# Reading an antibody interface on a Streptomyces acetyltransferase

The surface our antibody covers runs from a helix, across several strands and glycine-rich loops, to the tail of the target, an acetyltransferase from Streptomyces. Nothing here has been assayed: a model predicts every structure and every effect on binding.

Here is the target: MTTTLRPVEPLQRGEGGALSRRYQVCVNGRPVGLVHLATDPERGPGVAQVRELRIQEADRHRGRGTVAALAAEEIARDWGCGAITVTLPGDATPGLRLARALGYLPGGDPEAAGADGSGPLEKSLR

And here is the starting Fv: VH: QVQLVQSGAEVKKPGASVKVSCKASGYTFTSSAMHWVRQAPGQGLEWMGNISGNEGIINYAEKFKNRVTMTRDTSISTAYMELSRLRSDDTAVYYCARPRYRDYDYYWGQGTLVTVSS VL: DIVMTQSPLSLPVTPGEPASISCRSSQNSSKRLNRWLFEWYLQKPGQSPQLLIYKASNRASGVPDRFSGSGSGTDFTLKISRVEAEDVGVYYCFQYLFPAWTFGQGTKVEIK

Backbone model:
């Protein structure tokens, strides 16, 4: 069983060399979700952002989200990023568990009162 | 063991082009981006650009984007940097380099001296 | 544009004495992200650059413990507790500043 990220649009280039691309999450070629990966200019150069990661309900709880997230991290490394971020809705408990299991940490701003459950999460790609 | 072995020194006249090769071994070539950096005599390190490993995404430094072409041949694990319309101030040692990431270590090639003289 | 500014640019040292090199990044990211993206390299005479410190404070494999790095945010420091003759060369601070690699100007360390 093979989970892959298949690009579904050309690489998007923006101001300052910003990149983004949407990918279909595929299991043996069958679409089961999506990933939207981008650089994060507000956090700084060298930082990627997972803007969206979704697995359709029928395919959840089978490790697809983990494999998709790890594959997105590899793409961000290949883009040349040294860090990656994700922002989750405040009630996204399964996404939060996944991010923590993968080693994401609460955001680096110590003054963010919501960082313990609603702020961006960060991981070194190094 | 990872190695990046570059082509030999070159002497060029102004207006010519040079193509430097960088052969990689000891890792899956497409698993990592390849960067090119140069160093003029007595000067610091200057990033020229990169080509990504899996998607083949190319980024050039603004200073070089109109004169540099970065390519690769994945069948022989080799990256190339070609600099055209050479000037005397392009005299430098040119390096290929692979960055450090969690799953693999850094490596720099041995460098290729390109001399541009009348 | 992002600039890495090293100080000093020339550092004559006596063997056995400590040395300290500073680097300031103009990148305005979080302190943790800036630290994760920051490295120190040494280029010995006639050699390619070699990694000394990654993520601001982690020594690369084979690097002696007399080398230490510190800092976060915009200000980073490399210290050599007791300089040895083999430590001569040019030290560069470095940061991943997508899509580019950005280097400081270099600090030439040489024996007095």
């Amino acid at each position: 069983m093979t989970t892959t990220l298949r690009p579904v649009e050309p690489l998007q280039r923006g101001e300052g060399g910003a990149l983004s691309r949407r990918y279909q999450v595929c299991v043996n070629g069958r679409p089961v979700g999506l990933v939207h990966l981008a650089t994060d200019p507000e956090r700084g150069p060298g930082v990627a952002q997972v803007r969206e990661l979704r697995i359709q309900e029928a395919d959840r709880h089978r490790g697809r989200g983990t494999v998709a997230a790890l594959a997105a991290e590899e793409i961000a490394r290949d883009w040349g990023c040294g860090a990656i971020t994700v922002t989750l809705p405040g009630d996204a408990t399964p996404g939060l568990r996944l991010a923590r299991a993968l080693g994401y940490l609460p955001g680096g701003d110590p003054e963010a009162a919501g960082a313990d459950g609603s702020g961006p999460l960060e991981k070194s790609l190094r | 063991q990872v190695q990046l072995v570059q082509s030999g020194a070159e002497v060029k006249k102004p207006g010519a082009s040079v193509k430097v090769s960088c052969k990689a071994s000891g890792y899956t070539f497409t698993s990592s981006a390849m960067h090119w950096v140069r160093q003029a005599p007595g000067q610091g390190l200057e990033w020229m650009g990169n080509i990504s490993g899996n998607e083949g995404i190319i980024n050039y430094a603004e200073k070089f984007k109109n004169r540099v072409t970065m390519t690769r041949d994945t069948s022989i694990s080799t990256a190339y940097m070609e600099l055209s319309r050479l000037r005397s101030d392009d005299t430098a040692v040119y390096y290929c380099a692979r960055p450090r990431y969690r799953d693999y270590d850094y490596y720099w090639g041995q460098g290729t001296l390109v001399t541009v003289s009348s | 544009d992002i600039v890495m500014t090293q100080s000093p640019l020339s550092l004559p040292v006596t063997p056995g004495e400590p040395a300290s090199i500073s680097c300031r990044s103009s990148q305005n990211s979080s302190k943790r992200l800036n630290r994760w993206l920051f490295e120190w390299y040494l280029q010995k005479p006639g050699q390619s650059p070699q990694l000394l410190i990654y993520k601001a404070s982690n020594r690369a494999s084979g690097v002696p413990d007399r080398f230490s790095g510190s800092g976060s945010g915009t200000d980073f420091t490399l210290k050599i507790s007791r300089v040895e003759a083999e430590d001569v060369g040019v030290y560069y601070c470095f940061q991943y500043l997508f899509p580019a690699w950005t280097f400081g100007q270099g600090t030439k360390v040489e024996i007095k």

H: and L: mark the binder's heavy and light chains, and target residues have no prefix. Numbering is sequential along each chain. We compare each variant with the parent sequence, meaning the best design so far.

## 1. CDR-H2 and CDR-L3

Variant H:I57→Y with L:F98→N brings a predicted loss of affinity. In the parent, H:I57 rests against L11 and W79, while L:F98 lies among L19, T39, P45 and W79. A small, polar asparagine probably suits that largely nonpolar patch poorly, but the variant has no reliable pose to check.

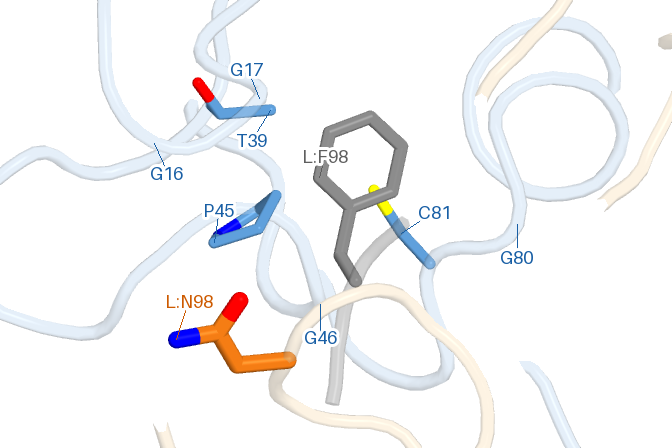
L:F98→N near T39, P45 and G46, with the old side chain gray, the new one orange and the target's residues blue. Each close-up shows one of several predicted models, with close polar atoms joined by dashes; the text counts only contacts that most of the models share.

## 2. CDR-H2 and CDR-H3

Against the target, the form with H:N50→D, H:E55→S and H:Y101→R is predicted to perform far worse than the parent sequence. H:N50 only grazes W79, but H:E55 forms a salt bridge with R21 and hydrogen bonds with Y23 and W79. Serine cannot keep that bridge, and arginine puts positive charge where H:Y101 leans on R77. Either might hurt; no dependable pose emerges.

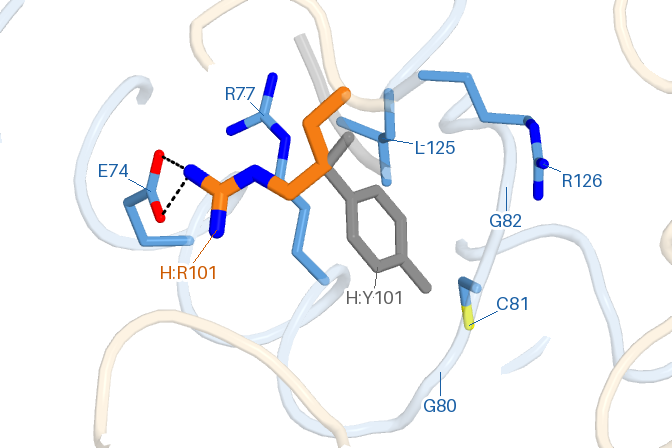
H:Y101→R with E74, R77 and R126.

## 3. CDR-H2 and CDR-L1

So here's the deal with H:I57→V plus L:S29→E: it is expected to bind much more weakly. Valine offers less surface to L11 and W79, and glutamate lacks the hydroxyl with which serine can bond to the backbone of R43. With the pose uncertain, these remain possible explanations.

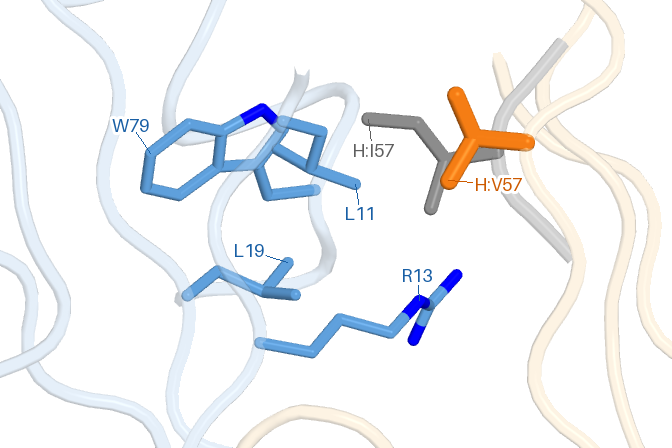
H:I57→V, laid onto the earlier design's pose, with L11 and W79.

## 4. CDR-L1 and CDR-L3

Variant L:L33→R with L:F98→Y gives a large predicted loss. L:L33 sits against R43, V47 and E122, so arginine could meet repulsion as well as attraction. Tyrosine adds a hydroxyl to a ring in mostly nonpolar surroundings. The model cannot place this variant convincingly.

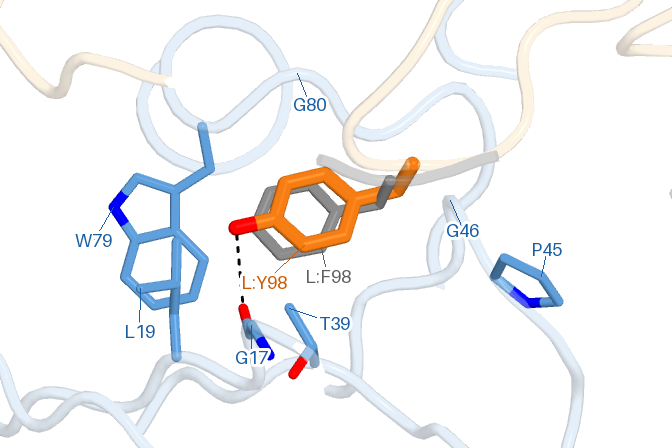
L:F98→Y with L19, T39, P45 and W79.

## 5. CDR-H2 and CDR-L1

The form with H:N54→Y and L:K31→S is predicted to outperform the parent sequence. Tyrosine keeps the backbone hydrogen bond and packing at D78, and extends to I75. Covering more of the helix plausibly helps, although the light-chain edit may contribute without any steady target contact before or after. We carry both edits forward.

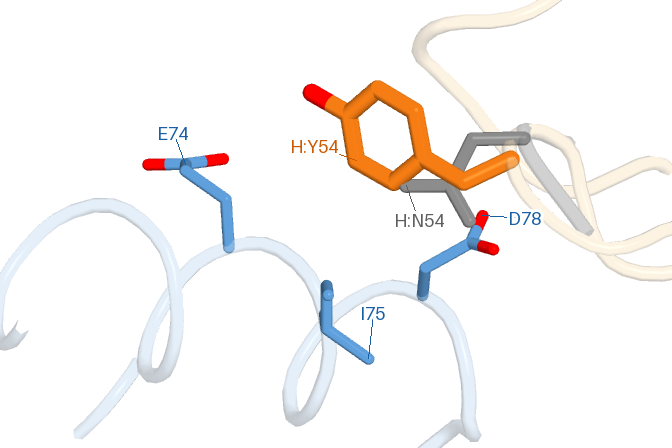
H:N54→Y with E74, I75 and D78.

## 6. CDR-H3 and CDR-L3

Now take H:P99→A, H:Y104→D and L:L97→P: this variant is expected to bind better. H:A99 gives up proline's faint contact with R126, while H:D104 just reaches that arginine, which tyrosine did not steadily touch. L:P97 packs against P45, as leucine did.

Elsewhere, R126 trades its contacts with L:Y96 for packing with L:Y54, and L:F98 shifts from G80 to G17. Favorable charge near R126 or a stiffer CDR-L3 might help, but we cannot separate the edits. All three join the parent sequence.

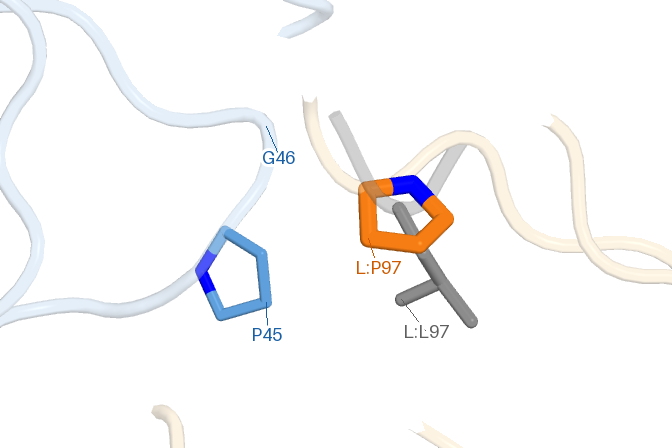
L:L97→P with P45 and G46.

## 7. Light framework, CDR-L2 and CDR-L3

Variant L:L51→R, L:K55→Y and L:Y96→V shows a steep predicted drop in affinity. L:Y55 keeps lysine's packing on R126 and adds hydrogen bonds to S124 and the R126 backbone. However, L:R51 brings like charge close to R126, which leucine merely brushed, and L:V96 loses tyrosine's packing on G82. Repulsion and lost packing may outweigh the new bonds.

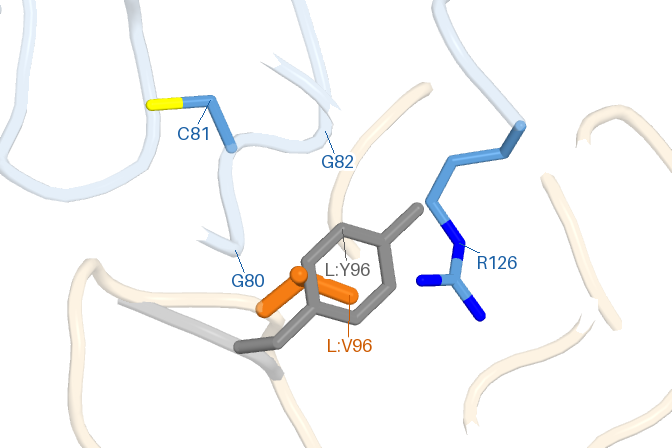
L:Y96→V with G80, G82 and R126.

## 8. Light framework and CDR-L3

The form with L:L51→Y, L:F98→Y and L:P99→E is predicted to fall far below the parent sequence. L:Y51 gains a hydrogen bond to R126, and L:E99, like proline, only skims the loop at G16. L:Y98 leaves L19 and W79 for A18, P45, G46 and C81. Losing those hydrophobic partners could be costly, as could removing the proline.

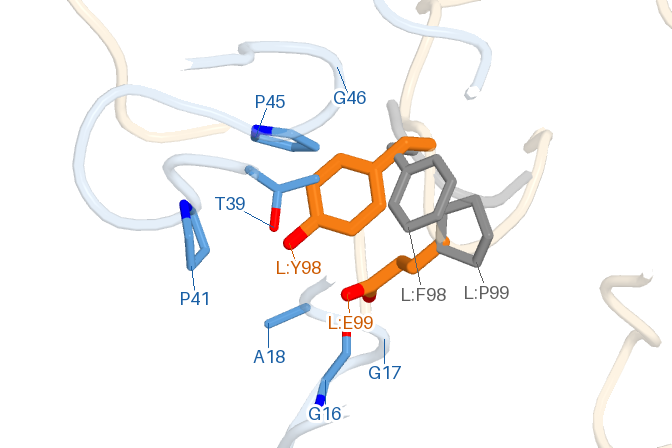
L:F98→Y and L:P99→E with G16, G17, A18 and P45.

## 9. CDR-H2 and CDR-L3

Here's the story with H:I57→L and L:F98→V: modelled binding is weaker. Leucine still touches L11. Valine keeps L19 and picks up G46 and C81, but loses G17, T39 and W79, suggesting that it is too small for the site. The salt bridge from L:E39 to R126 also disappears.

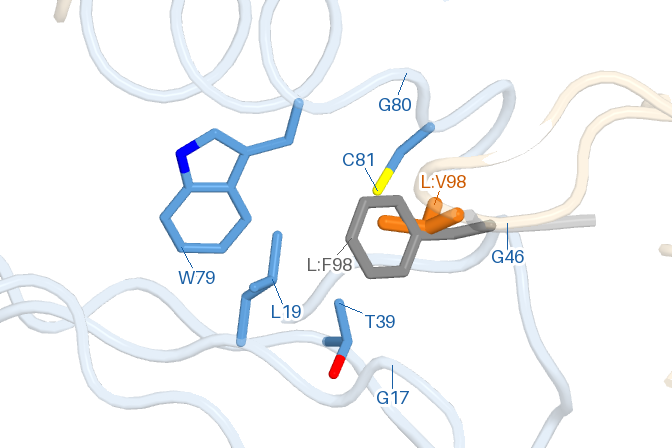
L:F98→V with L19, T39 and W79.

## 10. CDR-H3, CDR-L1 and light framework

Variant H:R102→W, L:L33→R and L:Y54→D means a large predicted loss. Tryptophan cannot preserve the salt bridge from H:R102 to E74, aspartate removes the ring lying against R126, and arginine again replaces the leucine beside R43. We have no trustworthy pose to tell which matters most.

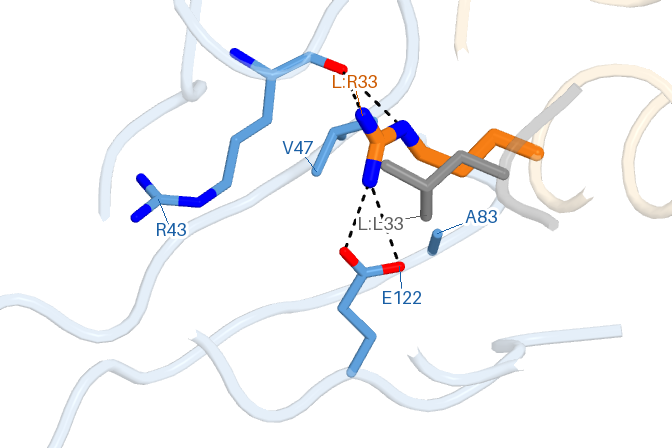
L:L33→R with R43, V47 and E122.

## 11. CDR-H2 and CDR-H3

The H:Y54→D, H:R102→K and H:D104→S form is predicted to do much worse than the parent sequence. Lysine keeps the E74 salt bridge, and H:S104 grazes R126 as aspartate did. H:D54 holds the backbone bond but loses the ring's packing on E74 and D78, and is itself acidic, a likely mismatch. H:E55 also loses its bond to W79.

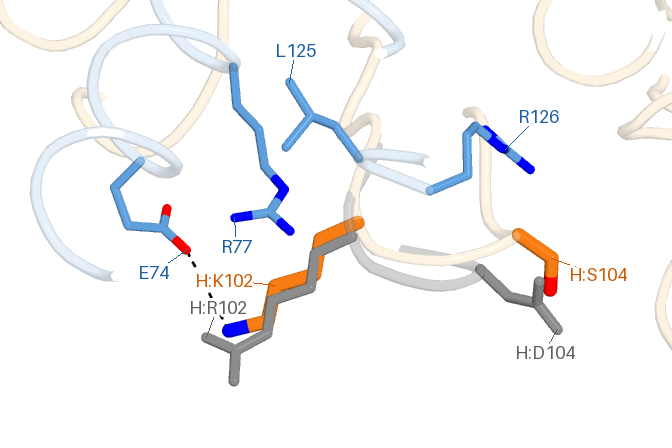
H:R102→K and H:D104→S with E74, R77 and R126.

## 12. Neighbors in CDR-H2

So what about H:G53→R with H:Y54→K? It is expected to bind far less well. Both positions keep their backbone bonds to D78, and H:R53 adds a salt bridge to E74. Yet the tyrosine's packing is gone, and H:E55 loses Y23 and W79 while approaching the like-charged D78. Complementary charge apparently cannot make up for a disturbed loop.

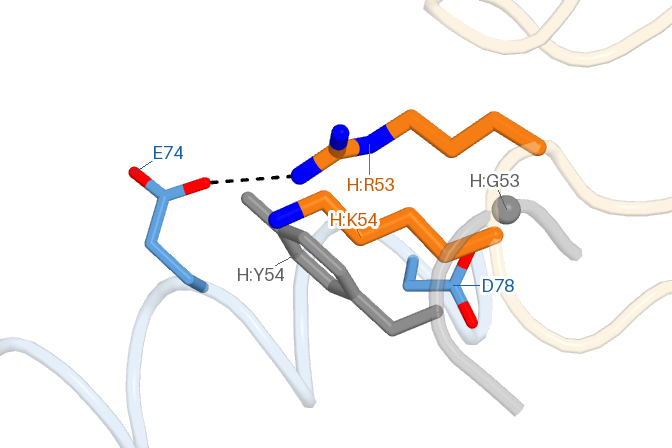
H:G53→R and H:Y54→K with E74 and D78.

## 13. CDR-H3 and light framework

Variant H:Y101→L with L:Y54→F comes out at roughly equal predicted affinity. H:Y101 makes only glancing contacts in this parent, and leucine still brushes R77. L:F54 packs on R126 as tyrosine does, so the hydroxyl looks dispensable. We keep the parent sequence.

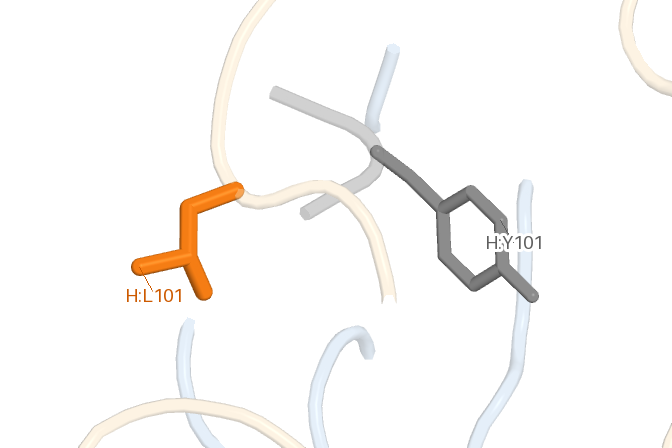
H:Y101→L, with the old binder laid onto the new pose and no target residue close enough to draw.

## 14. CDR-H1, CDR-H3 and CDR-L1

The form with H:S32→N, H:D103→E and L:R32→W is predicted to trail the parent sequence by a wide margin. H:S32 scarcely meets D78, and H:D103 has no steady contact. L:R32, though, packs on L105, bonds to the P106 backbone and forms a salt bridge with E122. Tryptophan's lack of charge is a likely problem, although the pose is unresolved.

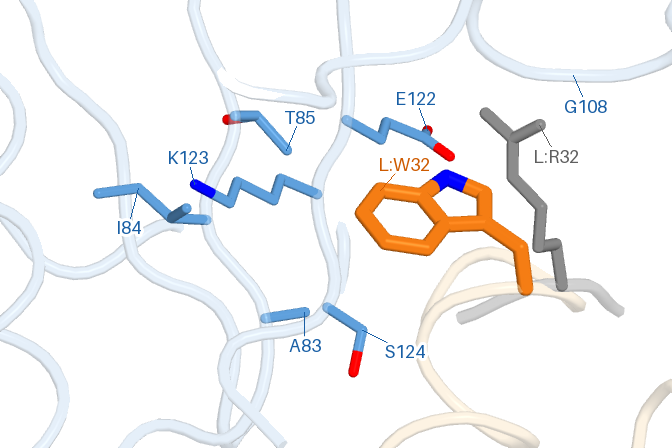
L:R32→W, laid onto the earlier design's pose, with G108, E122 and K123.

## 15. CDR-H2 and CDR-L1

Here's the deal with H:N59→D and L:R32→L: expected binding is much weaker. Aspartate might in principle suit R13, the hydrogen-bond partner of H:N59. Leucine, however, can supply neither of arginine's polar links to P106 and E122. Again there is no credible pose to inspect.

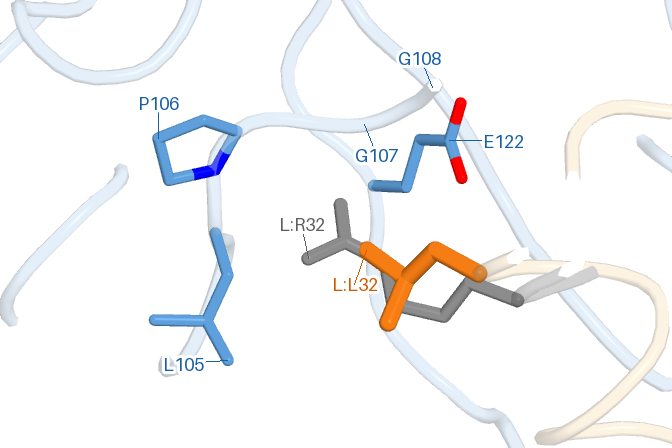
L:R32→L with L105, P106 and E122.

## 16. CDR-H2 and CDR-L1

Variant H:G53→L with L:R32→K yields a large predicted loss. Lysine keeps the charge, but may not span P106 and E122 as arginine's branched tip does. Leucine could also crowd the loop where glycine bonds to D78. Without a settled pose, either could be responsible.

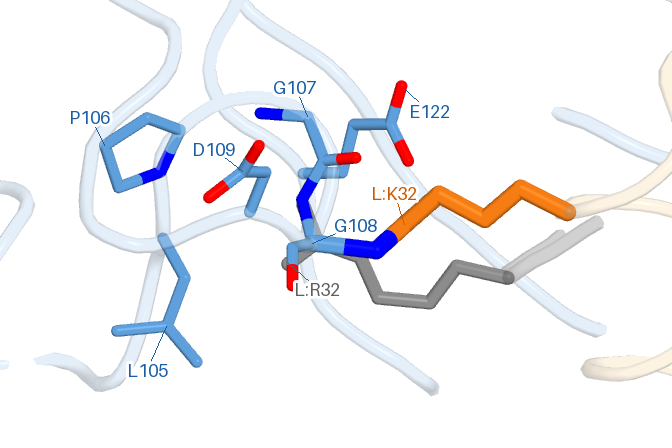
L:R32→K with L105, P106 and E122.

## What this target wants

The best design is variant 6, carrying H:N54→Y, H:P99→A, H:Y104→D, L:K31→S and L:L97→P. It is predicted to bind far better than the start, with moderate confidence in its interface.

Its sequence is: VH: QVQLVQSGAEVKKPGASVKVSCKASGYTFTSSAMHWVRQAPGQGLEWMGNISGYEGIINYAEKFKNRVTMTRDTSISTAYMELSRLRSDDTAVYYCARARYRDDDYYWGQGTLVTVSS VL: DIVMTQSPLSLPVTPGEPASISCRSSQNSSSRLNRWLFEWYLQKPGQSPQLLIYKASNRASGVPDRFSGSGSGTDFTLKISRVEAEDVGVYYCFQYPFPAWTFGQGTKVEIK

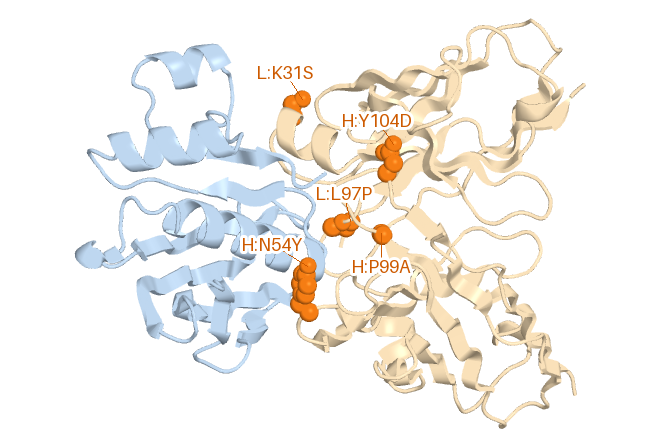
The final complex, with the target pale blue, the binder pale orange and side chains that differ from the start as orange spheres.

Because edits always come in groups, our preferences for individual positions are inferences. Along the helix, the predictions favor CDR-H2 hydrogen bonds to D78, a small H:G53, an aromatic H:Y54 and a positive H:R102 opposite E74. Beside them, they favor acidic H:E55 for R21, Y23 and W79, and nonpolar H:I57 against L11.

On the light chain, they favor phenylalanine at L:98 against L19 and W79, arginine at L:32 linking P106 and E122, and nonpolar L:L33, with L:W36 covering the neighboring strand. R126 appears to suit acidic L:E39 and an aromatic ring at L:54, either tyrosine or phenylalanine.

The predictions argue against positive charge at L:33 or L:51, charged replacements for H:Y54, and buying a new hydrogen bond or salt bridge at the expense of existing packing.